User: I have an 86-residue minibinder against peptide chain release factor N(5)-glutamine methyltransferase from Actinomycetota, possibly one domain of it.

Target: MKTTFHDLELETAPGRVFTPRTTTEALVDAALERIDGAPIRIADVGTGSGAIALALAVNKPEVEIWATDTSEDAVELARANAERLGVADRVHVLRGDLLDPLPAPVDLIVANLPYLPESRHDSRYDDEPDDAVYAPGDGLDIYRRLLDACRDGKLKTGGKVLLQYDGRPYEADCWQLEDLRSELEATTAA

Starting binder: SLLLKAARAGANKEELYKAYIEQLQEVQRKFDESMAKINKEFEEAMKSGSEDAYYQAYLKFEEALFDLTYYTKRALKILKEAVAEA

Co-folded model of the target and the binder:
Amino acid sequence: MKTTFHDLELETAPGRVFTPRTTTEALVDAALERIDGAPIRIADVGTGSGAIALALAVNKPEVEIWATDTSEDAVELARANAERLGVADRVHVLRGDLLDPLPAPVDLIVANLPYLPESRHDSRYDDEPDDAVYAPGDGLDIYRRLLDACRDGKLKTGGKVLLQYDGRPYEADCWQLEDLRSELEATTAA
Amino acid sequence: SLLLKAARAGANKEELYKAYIEQLQEVQRKFDESMAKINKEFEEAMKSGSEDAYYQAYLKFEEALFDLTYYTKRALKILKEAVAEA
Repeated sequence: MKTTFHDLELETAPGRVFTPRTTTEALVDAALERIDGAPIRIADVGTGSGAIALALAVNKPEVEIWATDTSEDAVELARANAERLGVADRVHVLRGDLLDPLPAPVDLIVANLPYLPESRHDSRYDDEPDDAVYAPGDGLDIYRRLLDACRDGKLKTGGKVLLQYDGRPYEADCWQLEDLRSELEATTAA
Repeated sequence: SLLLKAARAGANKEELYKAYIEQLQEVQRKFDESMAKINKEFEEAMKSGSEDAYYQAYLKFEEALFDLTYYTKRALKILKEAVAEA
């Protein structure tokens, strides 16, 4: 199955791997604004089909990207898409939890991870795998673990995190990770 | 997209404006298709009296509006950049 995403043709696997949405394209746009010609190392966490990583690599030759996912189906699909798009030499797709597979700290972390509480059905995602949409408890457990990994050395000094939550991107510098955590928790409590 | 292809091919300003209008027509067509389905869901929700069904249709409506807005703005951005280069 194929889709057009950020002017790229991507292979998709509906029902097995999350199909990228327009909010994912908007997240790519936000990430592109932070890439200004200098070589940059990026993590795409929960890469799915590779949509974010591949759009960044195609648009910006100076990027090197580590794209991670826990799903074997996602890793296989993202690797296949990277080969078809001719960027497999700069997009490294790794199976693992969040930032664990990264060989070294990165300058920018981009993530569109599951964050809907399991208690809150959203029929827009009925055709997606549940584990790509819903998260335990209040929905933030996965993002809390991501922010811990950023603090624990996977994000370089001066680096940034850009994540999708509640329909829009959120950004924090490496010095603002606790503020971002508090903002997400306040938004979820509302 | 037709507009992006025309821009990359070095189309003149008249061709760019034509491709832009066609791109907007495609964006509108997709929105109309989505709204046809969403309106049926609203009708079914009203018949059933289900507040949840109504809320679920509303979420799909919000998504359709986001898509319309995003792709309309993107088409204008591409046109402006391409016309400046021509």

How does the design sit?

Expert: Nothing here has been made or measured, so structures and outcomes alike are predictions. The binder lies mainly along its third helix. Its Q56, L59 and K60 meet the target's H121–R124 loop, and its E63 forms a salt bridge with target R21. Binder F66, D67, Y70 and Y71 gather around T22 on a target helix, while binder L4 and R74 reach D7 in a target loop.

User: What do the binder swaps Q56→Y, F66→Y, D67→Y and R74→T do?

Expert: This step underperforms badly in silico. It replaces hydrogen-bond partners of target H121, S123 and T22, and removes the charge paired with target D7. No reliable pose emerges, so the new contacts are unknown.

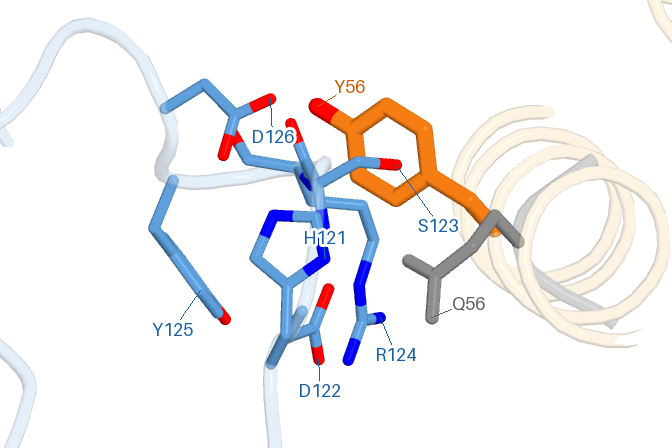
Binder Q56→Y near target H121–D126, overlaid on the earlier pose, with the old side chain gray, the new orange and target residues blue. The close-ups each come from a single predicted structure, whose polar contacts are dashed; a bond that most other predictions lack is treated as absent in the text.

User: And S1→H with L59→Y?

Expert: The pair is predicted to be very damaging. Binder S1, in a loop, only grazes target D7, whereas L59 rests against target R124. Tyrosine may be too bulky there, but the variant cannot be placed with confidence.

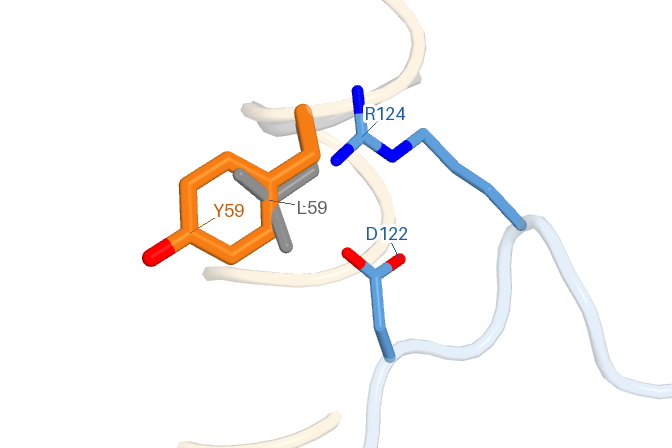
Binder L59→Y, overlaid beside target D122 and R124.

User: What about F66→Q and D67→W?

Expert: The modelled interface deteriorates sharply, leaving no dependable pose. Binder F66 covers target T22 and T23, and D67 hydrogen-bonds to that same T22. Glutamine offers less nonpolar surface, and tryptophan may crowd the site.

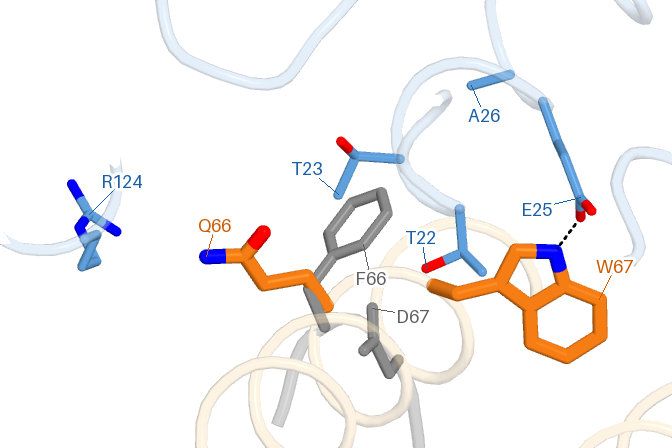
Binder F66→Q and D67→W near target T22, T23, E25 and A26.

User: Suppose both become histidine, F66→H and D67→H?

Expert: That is expected to be a much weaker binder. Its contacts are unresolved, though two polar rings may fit poorly against the methyl groups of target T22 and T23.

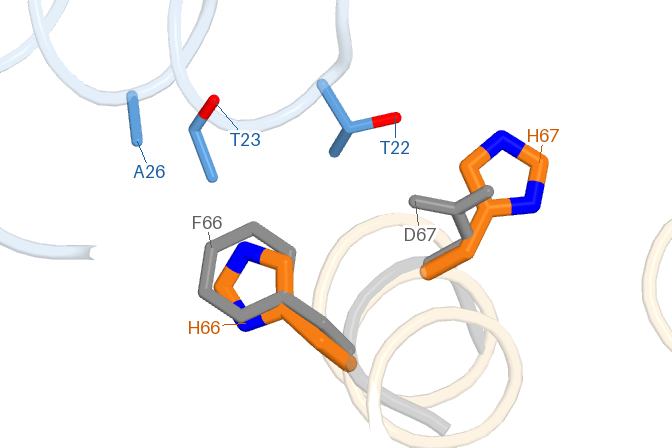
Binder F66→H and D67→H, overlaid beside target T22, T23 and A26.

User: How do Q56→Y and D67→N fare?

Expert: They underperform heavily in silico, with no trustworthy placement. Binder Q56 hydrogen-bonds to the backbone of target H121 and S123, and to the latter's side chain. A rigid tyrosine might not manage that, although the asparagine could also be responsible.

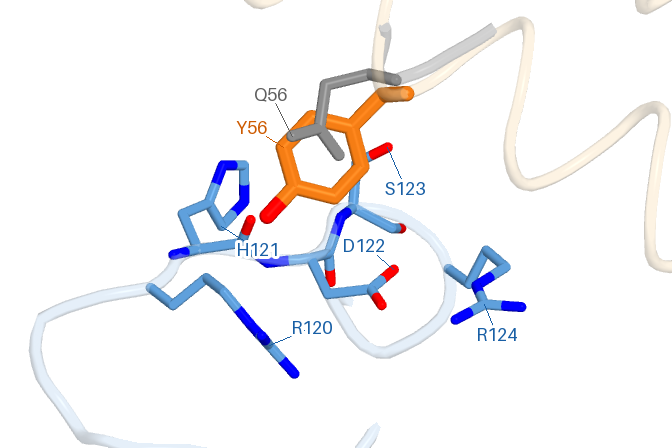
Binder Q56→Y, overlaid beside target R120–R124.

User: What follows from Q56→N, K60→Y, Y70→S and R74→H?

Expert: Severe damage is predicted, and the pose becomes uncertain. Binder Y70 spans target T22, E25 and A26 and hydrogen-bonds to target D29, a reach serine lacks. The other swaps alter partners of target S123 and D7, so no single cause stands out.

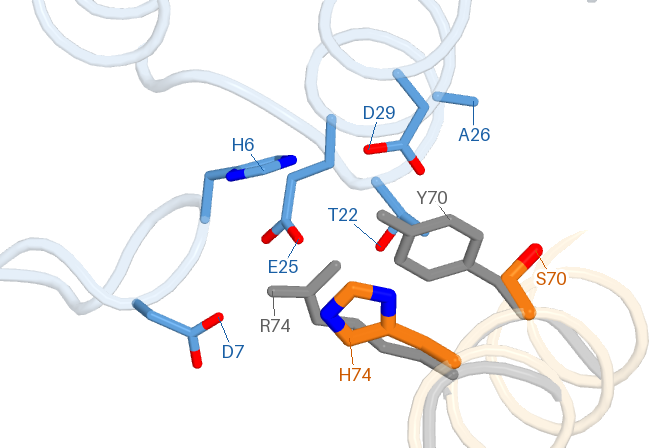
Binder Y70→S and R74→H, overlaid near target D7, T22, E25 and D29.

User: And D67→S with R74→H?

Expert: The modelled interface deteriorates greatly, with no clear docking. Histidine is shorter than arginine and mostly neutral, so it probably cannot keep the salt bridge to target D7. Serine's effect beside target T22 cannot be separated out.

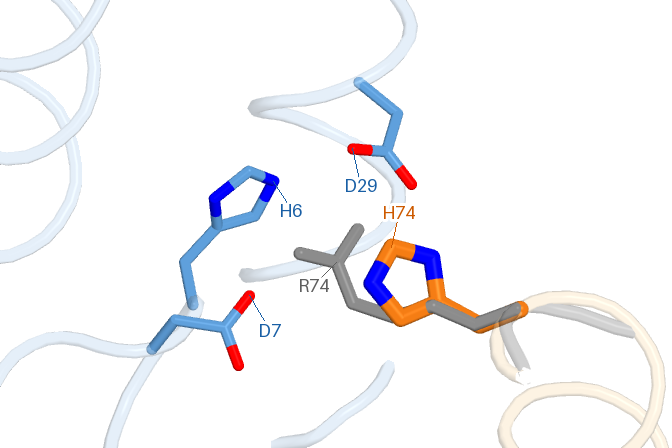
Binder R74→H, overlaid beside target H6, D7 and D29.

User: What of E63→R, F66→P, Y70→F and Y71→S?

Expert: A far weaker binder is expected. Without a credible pose, chemistry only suggests why: arginine could repel target R21, proline could distort the binder's helix, and the tyrosine hydrogen bonds to target D29 and E25 would probably go.

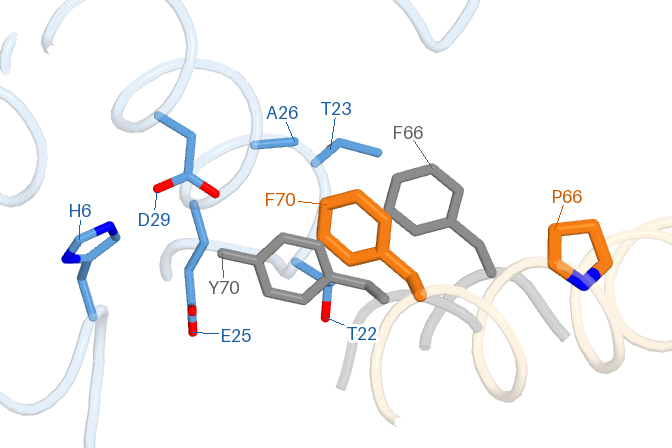
Binder Y70→F and F66→P, overlaid near target T22, T23, E25 and D29.

User: How about K60→I, F66→W, Y70→L and Y71→V?

Expert: This set underperforms by a wide margin in silico and finds no convincing pose. Binder K60 lies against target S123 and R124, where branched isoleucine may fit less well. Leucine and valine side chains cannot hydrogen-bond to target D29 and E25 as the tyrosines do.

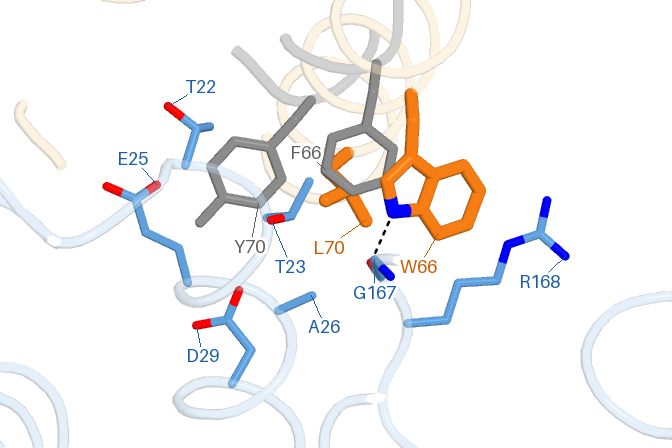
Binder Y70→L and F66→W near target T22, T23, E25 and D29.

User: And Q56→T with Y70→R?

Expert: These swaps are predicted to be highly damaging. Arginine might seem suited to acidic target E25 and D29, but no reliable pose supports that pairing. It sacrifices the ring's packing, and threonine may fall short of the target loop.

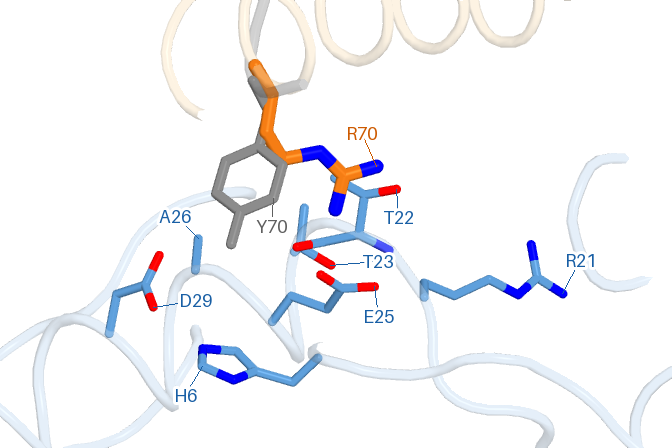
Binder Y70→R, overlaid near target T22, E25, A26 and D29.

User: What happens with Q56→Y and L59→W?

Expert: The modelled interface deteriorates drastically. Two large rings replace slimmer side chains touching target H121, S123 and R124. Crowding is plausible, though the new arrangement is undetermined.

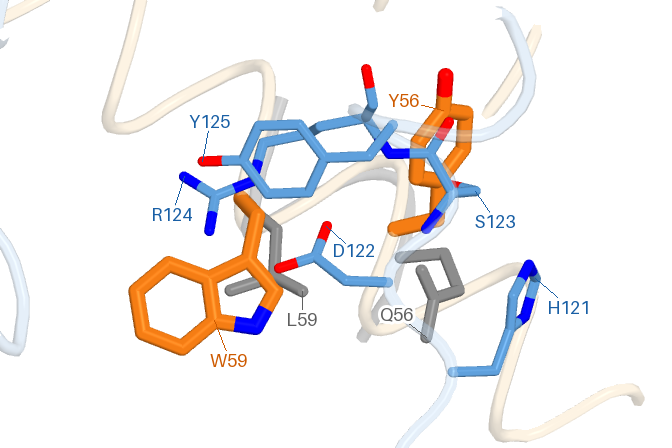
Binder Q56→Y and L59→W, overlaid beside target H121–Y125.

User: And S48→A with D67→A?

Expert: This step far outperforms the start in silico and becomes the current lead, carrying both swaps forward. Binder position 48, on the second helix, has no lasting target contact before or after. Binder A67 gives up the hydrogen bond to target T22 but still nestles against it. Alanine favors helices and removes a negative charge near target E25, either of which may help, but neither swap is tried alone.

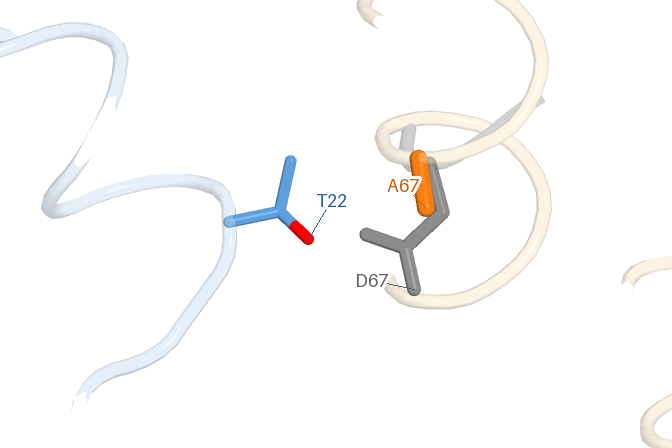
Binder D67→A beside target T22.

User: From there, what do Y55→M, Q56→K, L59→W and K60→R do?

Expert: They are expected to give a much weaker binder than the current lead, with no settled pose. Binder Y55 has no persistent contact, but the other three positions hold the target's H121–R124 loop. Lysine's side chain, unlike glutamine's, cannot accept hydrogen bonds, which may matter there.

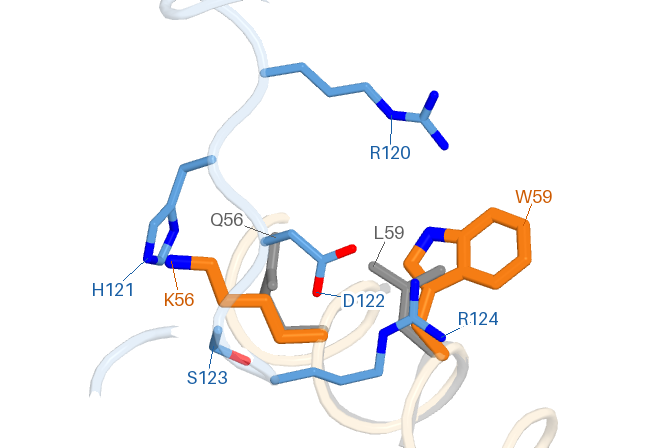
Binder Q56→K and L59→W, overlaid beside target R120–R124.

User: What about Y55→W and F66→I?

Expert: The pair strongly underperforms in silico. In the current lead, F66 covers target T22, T23 and A26. Isoleucine may not reproduce that broad contact, but its placement is unclear and tryptophan could share the blame.

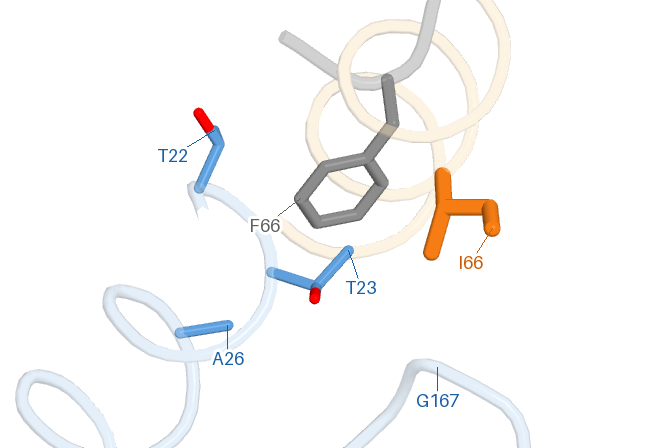
Binder F66→I near target T22, T23, A26 and G167.

User: And S1→Q, Y55→M, Q56→E and K60→L?

Expert: Heavy damage is predicted, leaving the docking in doubt. Binder S1 and Y55 scarcely engage the target, which points tentatively to the other swaps. Glutamate lacks glutamine's hydrogen-bond donor, and leucine reshapes the surface facing target S123 and R124.

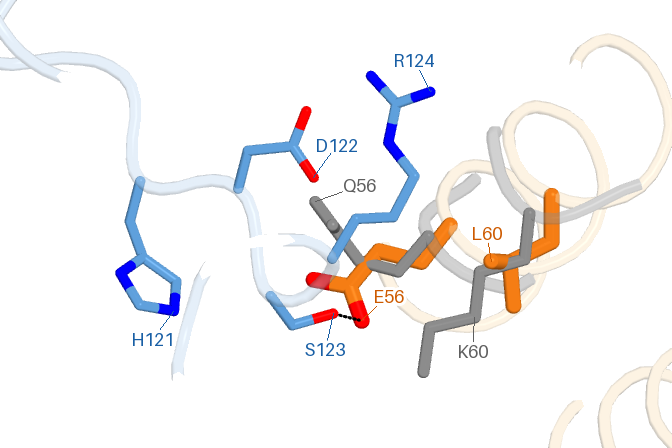
Binder Q56→E and K60→L beside target H121–R124.

User: How do Y17→F, A36→E, Y71→H and I78→N fare?

Expert: The modelled interface improves, and all four swaps join the current lead. Binder H71 loses tyrosine's hydrogen bond to target T22 and its packing against target E25, yet still touches the former and hydrogen-bonds to the latter. Binder N78 gains a hydrogen bond to target D7, where isoleucine has no regular contact. Binder R74 adds packing and a hydrogen bond with target H6, while binder L4 leaves target D7. Positions 17 and 36, on the binder's second helix, make no steady contact either way. The added polar contacts may explain the gain, but no swap is isolated.

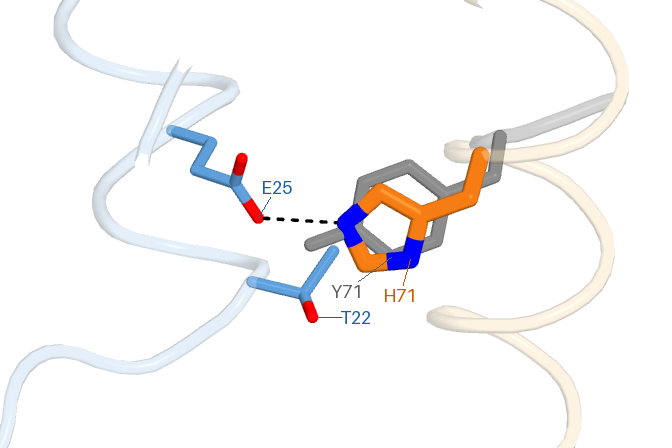
Binder Y71→H beside target T22 and E25.

User: What about L59→F, K60→Q, F66→M and N78→L?

Expert: This is expected to bind far more weakly, so the current lead stands. Leucine cannot keep the side-chain hydrogen bond to target D7, and the other swaps may disturb packing on target T22, T23, S123 and R124. The pose is too uncertain to say which matters most.

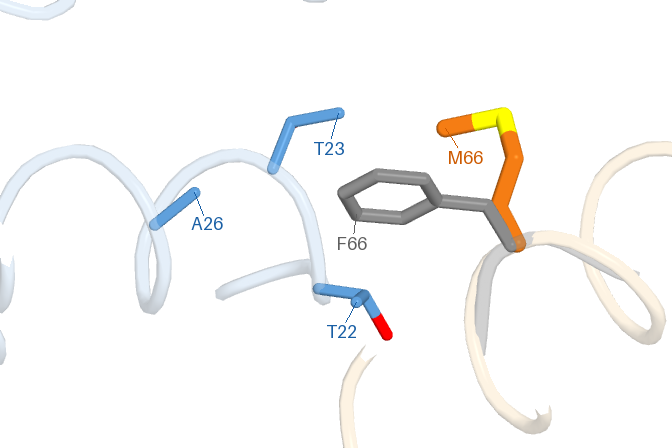
Binder F66→M near target T22, T23 and A26.

User: Which design comes out best overall?

Expert: The one carrying Y17→F, A36→E, S48→A, D67→A, Y71→H and I78→N. It far outperforms the start in silico, with a confidently predicted interface.

Final binder: SLLLKAARAGANKEELFKAYIEQLQEVQRKFDESMEKINKEFEEAMKAGSEDAYYQAYLKFEEALFALTYHTKRALKNLKEAVAEA

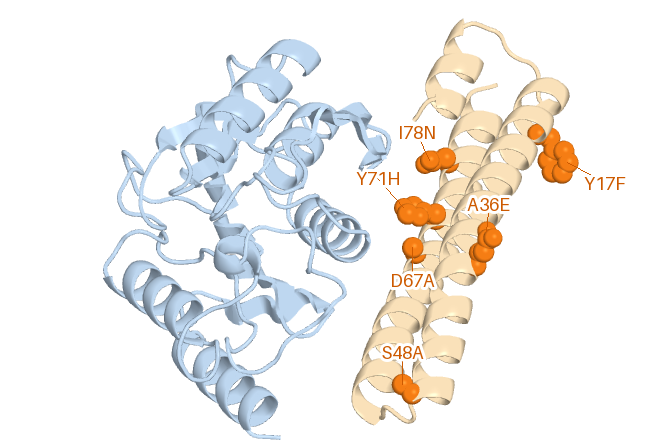
The final complex, with the target pale blue, the binder pale orange and side chains changed from the start as orange spheres.

User: What does this target want from a binder?

Expert: The predictions favor a helix with close central packing and polar contacts toward both ends. At the target's H121–R124 loop, they favor binder Q56 for hydrogen bonds and L59 and K60 for packing, with acidic E63 facing target R21. Around target T22, they favor aromatic F66 and small A67 on the binder, with the polar rings of Y70 and H71 bonding to target D29 and E25. Further along, positively charged binder R74 bridges target D7 and D29 and engages target H6, while the amide of binder N78 bonds to target D7.

They disfavor combinations that put large rings at binder positions 56, 59 or 67, replace its F66 or Y70, or remove the charges of its E63 or R74. Every step changes several residues, so these preferences for individual positions remain inferences.